# Reading a helical minibinder's interface with pantothenate kinase

The starting design is a 77-residue minibinder that rests its second and third helices against a mostly helical patch of pantothenate kinase from flowering plants (Mesangiospermae). Every structure and binding outcome here is computed, not measured.

Target sequence: MDCLVAGANFLLKAVRQEAFTYIDGVKEFVQIDHNDLYPYLLVNIGSGVSMIKVDGDGLFERVSGTSIGGGTFWGLGNLLTKCKSFDELLELSHRGNHRVIDMLVGDIYGGMDYSKVGLPSRAIASSFGKAISEDKELDDYKPEDIARSLLRMISNNIGQISYLNALRFGLKRIFFGGFFIRGQSYTMDTISVAVNFWSKGEAKAMFLRHEGFLGAMGAFVSYDKQRLDDLLAKESLQLQVSTSPPVDTDYQSPLNGESIENETINCIIHTA

Starting binder sequence: DDDDDDDDEDEREIRKLLKRVRKAIKKGKKDDDDDIQNELLEALIQIAKLGRKNSNPETRRELRDGARPIIRFLRSR

The predicted pose of the binder on its target:
């Protein structure tokens, strides 16, 4: 957990185009000021799901999670579709139609929204709900439809639970990462739709460009954290000065009197 | 200072690594490629590893000088 948070903090500070939204197939990078990064929610989706409130470097708390994550997708998918690997199951889900299996709000209300509680017709009323209301057996269902329903069920619920945690702590930034996402457009879109729906547009799901590096980067960043933080601060101040800004700002800057000509960028190694 | 087999091996490894870094940055300026960024992140990890096990001040300076353009590239892209 420490390595994941340290890796996320480093990537979000060091890589200009790290965080992005994914809405309707459109990937859009989001610029985040280092002084305005915290607090945020980090949602790490592996076999299980961890939801971590991050208040600063080394300041974090696991505030929630669920055991229903990538391991559930793979486990149930293997049992129900006989796929031989996670990648095969994921590829299979690309061809499926979850509406054949899932009971949607519109299925109950004749294509209409359930406005009494603010549920659109396309919202899932019951994952796999049509499986018990139709006279069909497992072999009557296409494996790809099962796989897609599983992927949507897990992705949709992760998005909802993540937003509810962000709401509880007053966070508008939610970063999703981990093995389950793997850059898959349907997964990211489903999570984004869920977060947007439950937040009424007030929160956006964001994803990490280098999500596969969180643990490894965090382990090495934790070795010399102070030096890397100093380097990132100096590079930010240099970019700020060189790129222009005649603008008055209310932010707190530690730079005043610090000499730029004797600054050396030390990220990992320093000399005497 | 007597030659140490580990120090000589590390220095060759460092030169090789920093050469790959310079090539990757040059390629990355032309083509914003996730593989290039992944390679540069891996290089930062290796620079940290090598710096942790080397006490030679000149070696540490070489690693630091190699890391600086990586950070500059990542923040500019």
């Amino acid at each position: 957990m420490d390595c994941l948070v340290a890796g996320a903090n480093f990537l979000l500070k060091a890589v200009r185009q790290e965080a992005f939204t994914y809405i309707d197939g459109v990937k859009e990078f989001v610029q985040i000021d280092h002084n305005d990064l915290y607090p945020y929610l980090l949602v790490n989706i592996g076999s299980g799901v961890s939801m971590i409130k991050v208040d600063g470097d080394g300041l974090f708390e696991r505030v929630s999670g669920t055991s229903i994550g990538g391991g559930t997708f793979w486990g149930l998918g293997n049992l129900l579709t006989k796929c031989k690997s996670f990648d095969e199951l994921l590829e299979l889900s690309h061809r499926g139609n979850h509406r054949v299996i899932d009971m949607l709000v519109g299925d109950i209300y004749g294509g209409m929204d359930y406005s009494k509680v603010g549920l659109p017709s396309r919202a899932i009323a019951s994952s796999f709900g049509k499986a018990i209301s139709e006279d069909k057996e497992l072999d009557d269902y296409k494996p790809e439809d099962i796989a897609r329903s599983l992927l949507r069920m897990i992705s949709n619920n992760i998005g909802q639970i993540s937003y509810l945690n962000a709401l509880r702590f007053g966070l508008k930034r939610i970063f999703f990462g981990g093995f389950f996402i793997r850059g898959q457009s349907y997964t990211m879109d489903t999570i984004s739709v869920a977060v947007n729906f439950w937040s009424k547009g007030e929160a956006k799901a964001m994803f990490l460009r280098h999500e596969g590096f969180l643990g490894a980067m965090g382990a090495f960043v934790s070795y010399d954290k102070q030096r890397l933080d100093d380097l990132l601060a100096k590079e930010s101040l240099q970019l700020q000065v060189s790129t222009s800004p005649p603008v008055d700002t209310d932010y707190q800057s530690p730079l005043n009197g610090e000499s730029i000509e004797n600054e050396t960028i030390n990220c990992i190694i320093h000399t005497a | 200072d007597d030659d140490d087999d580990d120090d000589d091996e590390d220095e060759r490894e460092i030169r090789k690594l920093l050469k790959r870094v310079r090539k990757a940055i040059k390629k990355g300026k032309k083509d914003d490629d996730d593989d290039i960024q992944n390679e540069l992140l891996e290089a930062l990890i290796q620079i940290a590893k090598l710096g942790r096990k080397n006490s030679n001040p000149e070696t540490r300076r070489e690693l630091r000088d190699g890391a600086r353009p990586i950070i500059r590239f990542l923040r500019s892209r």

On binder helix 2, Leu41, Leu44, Ile45 and Ala48 cover a hydrophobic surface that includes the target's Phe10, Leu11, Phe213, Met217 and Phe220. Nearby, binder Asp34 forms a salt bridge with target Arg209. On helix 3, binder Arg72 pairs with target Glu235, while Leu74 and Arg75 make backbone hydrogen bonds with the target's Arg16 and Ala14.

Each round alters the working design, meaning the best one so far. All substitutions are in the binder.

## Round 1: Asn38→Thr/Lys49→Leu/Arg75→Tyr

Asn38 packs against target Phe213, and Lys49 has no steady partner. Arg75 lies against target Ala14 and hydrogen-bonds to the backbone there and at Lys13.

According to the structural model, these substitutions decrease binding, so they are dropped. The variant has no reliable placement on the target. Losing the Asn38 or Arg75 side-chain contacts could matter, but the three effects cannot be separated.

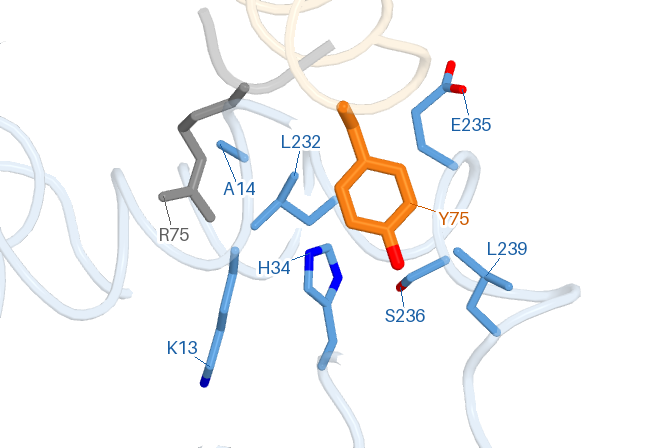
Arg75→Tyr near target Lys13, Ala14, Leu232 and Glu235, with the old side chain gray, the new one orange and target residues blue. Throughout, dashed lines are the polar contacts of just the one model drawn; the description keeps to bonds found in a majority of the models.

## Round 2: Asp32→Gly/Lys49→Gln/Arg60→Met

Asp32, in a loop, only grazes target Arg209. Neither Lys49 nor Arg60 holds a consistent contact with the target.

With these changes, the binder is predicted to bind far worse, and the starting design stays. No dependable pose emerges, and the sparse original contacts do not explain why.

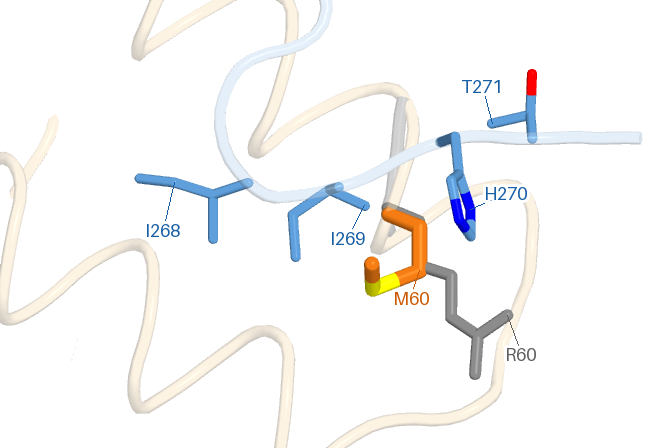
Arg60→Met, with the variant overlaid on the earlier pose, near target Ile268, Ile269, His270 and Thr271.

## Round 3: Gln37→Glu

Gln37, on helix 2, lies against the target's Arg209 and His210 and hydrogen-bonds to the histidine.

The target is expected to find this variant an essentially unchanged partner, and it is not kept. Glu37 retains the hydrogen bond and adds a salt bridge to Arg209. The pose also shifts, bringing binder Ala48 against target Tyr223. The new ion pair may add little because Asp34 already pairs with that arginine, and because charges must give up water to meet.

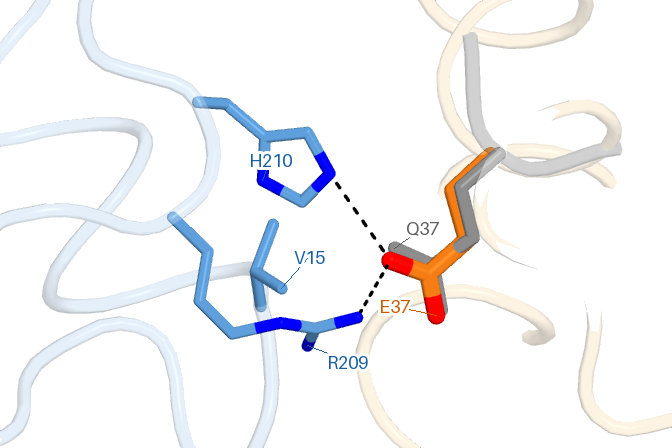
Gln37→Glu, with the old binder overlaid on the new pose, beside target Arg209 and His210.

## Round 4: Arg64→Met

Arg64, on helix 3, makes only glancing contact with target His270.

According to the structural model, this substitution greatly increases binding, and the variant becomes the working design. Met64 nestles against the target's Tyr223, Asp224, Arg227 and Leu231. The binder resettles, so that Ala48 meets target Tyr223 and Arg52 hydrogen-bonds to the backbone of target Ala219. Binder Arg61 also ends up near the like-charged target Arg227.

Methionine's flexible, nonpolar side chain probably suits a site lined by an aromatic ring, a leucine and an arginine's hydrocarbon stem. Arginine at position 64 would bring a positive charge close to Arg227.

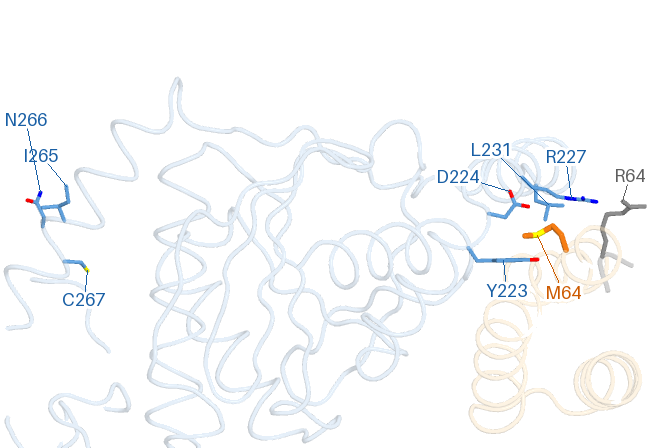
Arg64→Met among target Tyr223, Asp224, Arg227 and Leu231.

## Round 5: Gln37→Glu

This substitution now comes alongside Met64. Gln37 still touches target Arg209 and hydrogen-bonds to His210.

The binder is predicted to bind about equally well, so Gln37 stays. Glutamate again bridges to Arg209 and keeps the bond to His210. The same result in two backgrounds suggests that this position is indifferent to the choice of amide or acid.

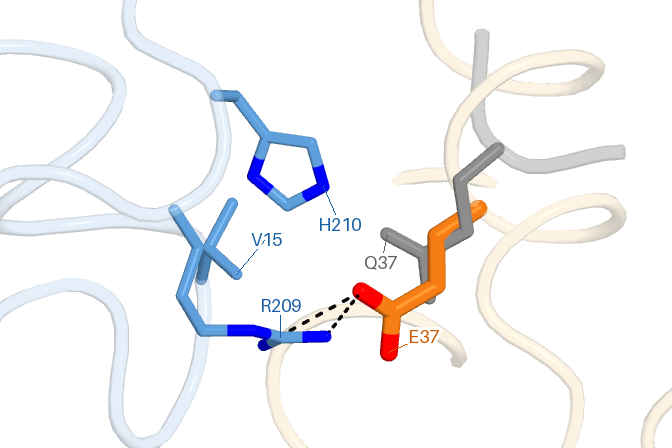
Gln37→Glu next to target Arg209 and His210.

## Round 6: Leu44→Met/Arg68→Asn/Ser76→Ala

Leu44 sits against the target's Phe10, Met217 and Phe220. Arg68 touches target Leu231 and lies near the positive Lys234, while Ser76 brushes target Arg16 and Leu239.

The target is expected to find this variant a far looser partner, and it is set aside. It cannot be placed with confidence. Methionine may fit the hydrophobic center less snugly than branched leucine, or the short asparagine may fail to cover Leu231, but neither change is tested alone.

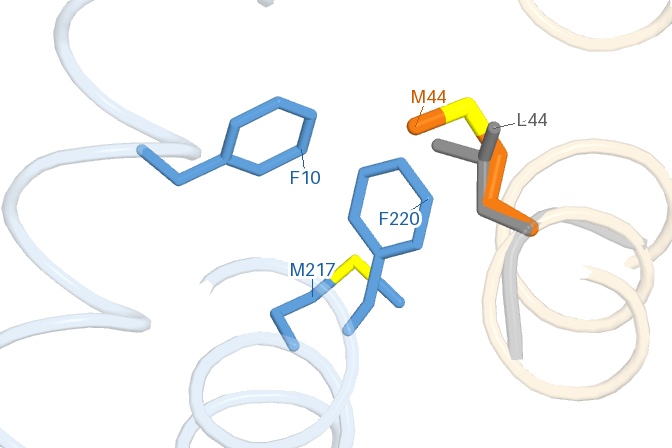
Leu44→Met, with the variant overlaid on the earlier pose, against target Phe10, Met217 and Phe220.

## Round 7: Arg61→Glu

Arg61 sits close to target Arg227, putting like charges together.

According to the structural model, reversing this charge leaves binding about the same, so the working design stands. Glu61 forms a salt bridge with Arg227, and binder Arg75 gains a hydrogen bond to target Ser236. Water may screen these charges enough that neither the repulsion nor the attraction counts for much.

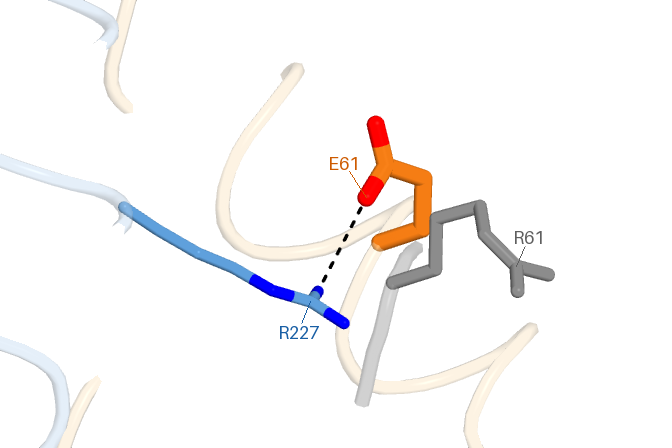
Arg61→Glu beside target Arg227.

## Round 8: Leu63→Ser

Leu63, on helix 3, has only marginal contact with target Tyr223.

If serine replaces it, the binder is predicted to bind far worse, so leucine stays. Ser63 has no steady partner, and the pose moves. Binder Leu44, Ile45 and Ala48 lose their packing against target Met217, Phe213 and Tyr223, respectively.

Because those losses fall on a different helix, Leu63 probably supports the binder's own fold. A small polar residue that favors helices less could loosen the framework presenting the contact residues.

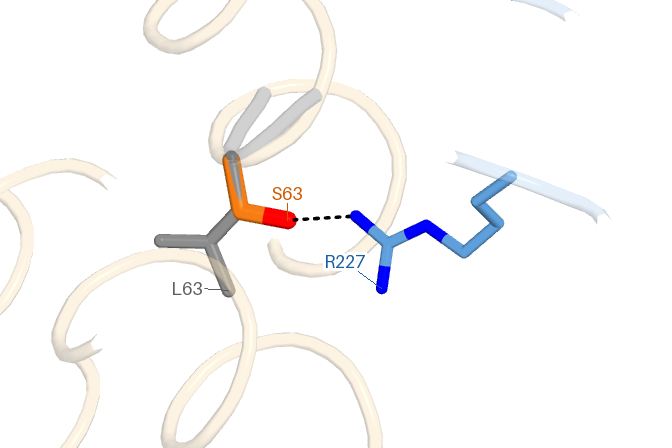
Leu63→Ser, with the old binder overlaid on the new pose, shown with target Arg227.

## Round 9: Ala48→Leu/Arg52→Tyr

Ala48 rests on the target's Phe220 and Tyr223. Arg52 also lies against Tyr223, and it hydrogen-bonds to target Ser222 and the Ala219 backbone.

The target is expected to find this variant a much looser partner, and the pair is discarded. No trustworthy pose results. Tyrosine is unlikely to reproduce arginine's hydrogen bonds, and leucine's branch may fit awkwardly against the rings. Either could be responsible.

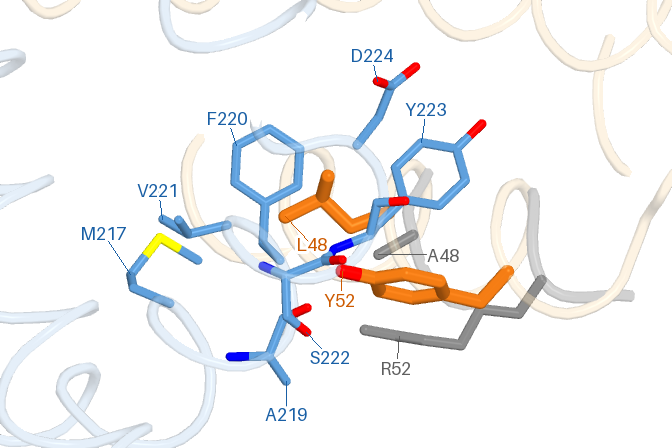
Ala48→Leu/Arg52→Tyr, with the variant overlaid on the earlier pose, near target Ala219, Phe220, Ser222 and Tyr223.

## Round 10: Arg60→Glu/Arg61→Gln/Arg77→Glu

In the working design, Arg60 leans on target Tyr223 and Arg61 remains near target Arg227. The terminal Arg77 just reaches the target's Arg16 and Gln17.

According to the structural model, this set sharply decreases binding, and it is not carried forward. Glu60 only skims Tyr223 and Arg227, Gln61 skims Arg227, and Glu77 is as peripheral as its predecessor. Reduced packing on Tyr223 may contribute, although the contacts do not fully explain so large a drop.

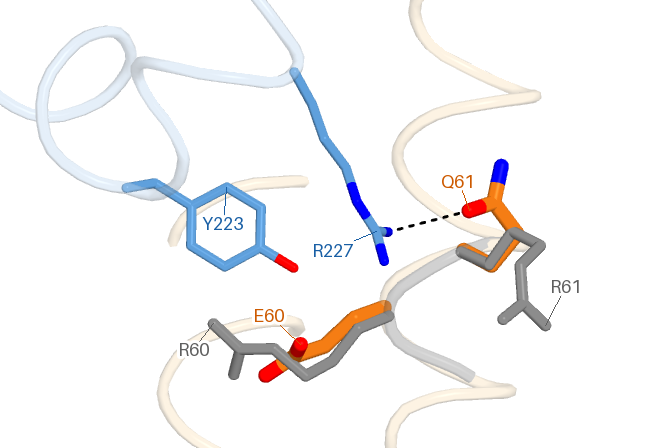
Arg60→Glu/Arg61→Gln near target Tyr223 and Arg227.

## Round 11: Asp34→Lys

Asp34, near the start of helix 2, forms a salt bridge with target Arg209.

If this charge is reversed, the binder is predicted to bind far worse, so aspartate is retained. The model no longer settles on a pose. Lysine probably turns an anchoring attraction into repulsion, and a positive charge is also less favorable at the start of a helix.

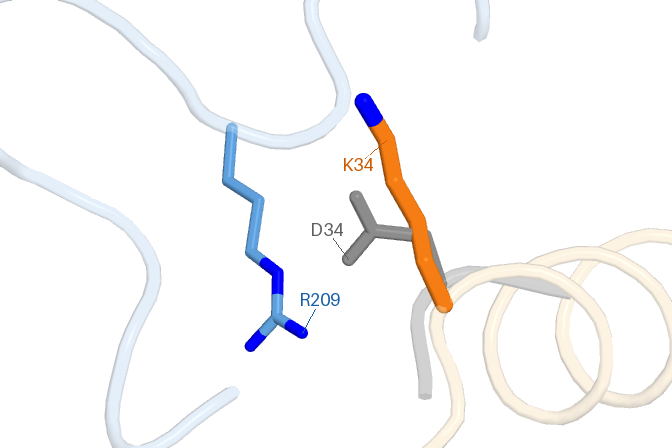
Asp34→Lys, with the variant overlaid on the earlier pose, beside target Arg209.

## Round 12: Asn38→Ser/Leu41→Ile/Glu42→Asp

All three original residues touch target Phe213. Leu41 also reaches the target's Leu11, His210 and Met217.

The target is expected to find this variant a far looser partner, so the working design stays. Its placement is uncertain. Although the substitutions look conservative, serine and aspartate shorten the reach, and isoleucine moves a branch closer to the backbone. Together they may spoil the fit around Phe213.

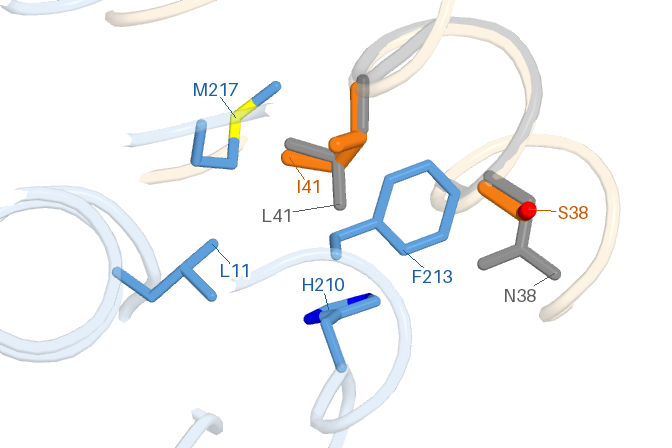
Asn38→Ser/Leu41→Ile, with the variant overlaid on the earlier pose, around target Leu11, His210, Phe213 and Met217.

## Round 13: Ala48→Glu/Arg68→Glu

Ala48 contacts the target's Phe220 and Tyr223. Arg68 rests on target Leu231, close to the like-charged Lys234.

According to the structural model, these substitutions increase binding, and both enter the working design. Glu48 keeps the aromatic contacts and extends to target Ala219, so this position has room for more than alanine. Glu68 still covers Leu231 and forms a salt bridge with target Arg227, though it now lies near the negative Glu235. Binder Arg61 is no longer close enough to register as a like-charge contact with Arg227.

Broader packing and better charge matching may both help, but their shares are unknown.

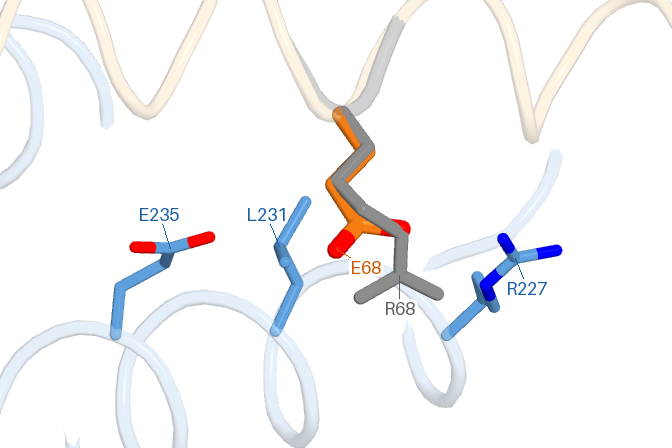
Arg68→Glu, with the old binder overlaid on the new pose, among target Arg227, Leu231 and Glu235.

## Round 14: Pro57→Lys/Arg60→His/Arg61→Glu

Pro57 has no steady partner on the target. Arg60 and Arg61 now make only faint contact with target Tyr223 and Arg227, respectively.

With these substitutions, the binder is predicted to bind better, and all three are kept. His60 both packs against and hydrogen-bonds to the target's Tyr223 and Asp224. Glu61 bridges to Arg227, while Lys57 makes no lasting contact.

The compact polar ring of histidine is a plausible source of the gain, since Arg61→Glu alone changed little in round 7. The background differs here, however, and removing proline could affect the helix itself.

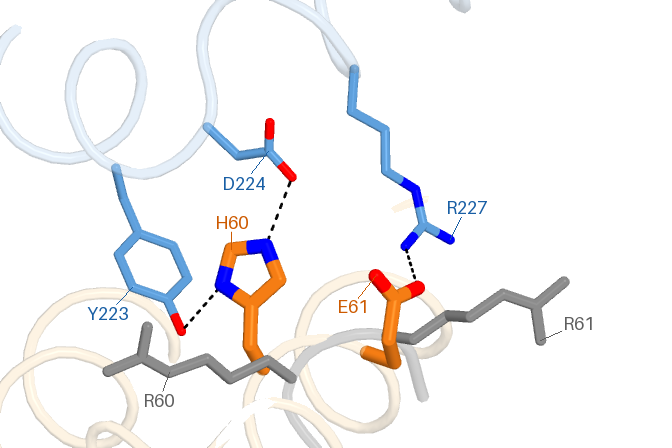
Arg60→His/Arg61→Glu beside target Tyr223, Asp224 and Arg227.

## The resulting design

The best design overall is that of round 14, which carries Ala48→Glu/Pro57→Lys/Arg60→His/Arg61→Glu/Arg64→Met/Arg68→Glu. It has a confidently modelled interface and is predicted to bind far better than the starting design.

Final binder sequence: DDDDDDDDEDEREIRKLLKRVRKAIKKGKKDDDDDIQNELLEALIQIEKLGRKNSNKETHEELMDGAEPIIRFLRSR

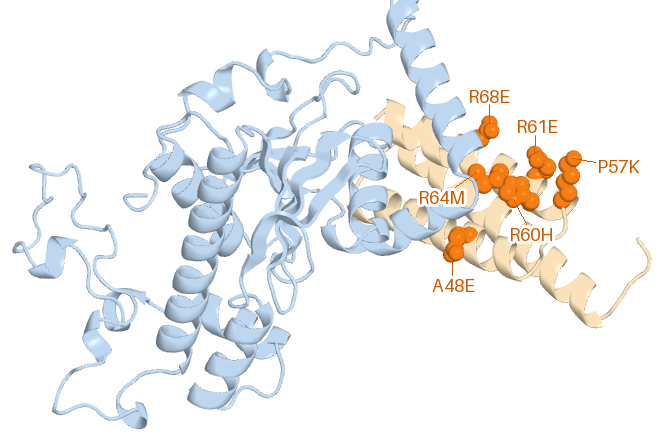
The whole final complex, with the target pale blue, the binder pale orange and side chains that differ from the start as orange spheres.

## What this target wants from a binder

The predictions favor a hydrophobic center, with binder Leu41, Leu44 and Ile45 covering the target's Phe10, Phe213, Met217 and Phe220. A flexible nonpolar residue at binder position 64 extends that surface toward target Tyr223 and Leu228, and methionine there gives the clearest predicted gain from a single substitution.

Around this center, they favor an acid at binder position 34 for target Arg209, and acids at 61 and 68 facing target Arg227. The best model also has Glu48, Arg52 and His60 surrounding target Tyr223, although these are never tested singly. Binder Arg72 pairs with target Glu235, and positions 74 and 75 hold backbone hydrogen bonds to target Arg16 and Ala14.

The predictions argue against lysine at binder position 34, serine at 63, and shortening or reshaping the side chains around target Phe213 together. They also caution against judging by contacts alone: an added salt bridge at 37 or 61 does little by itself, whereas Leu63 matters despite hardly meeting the target.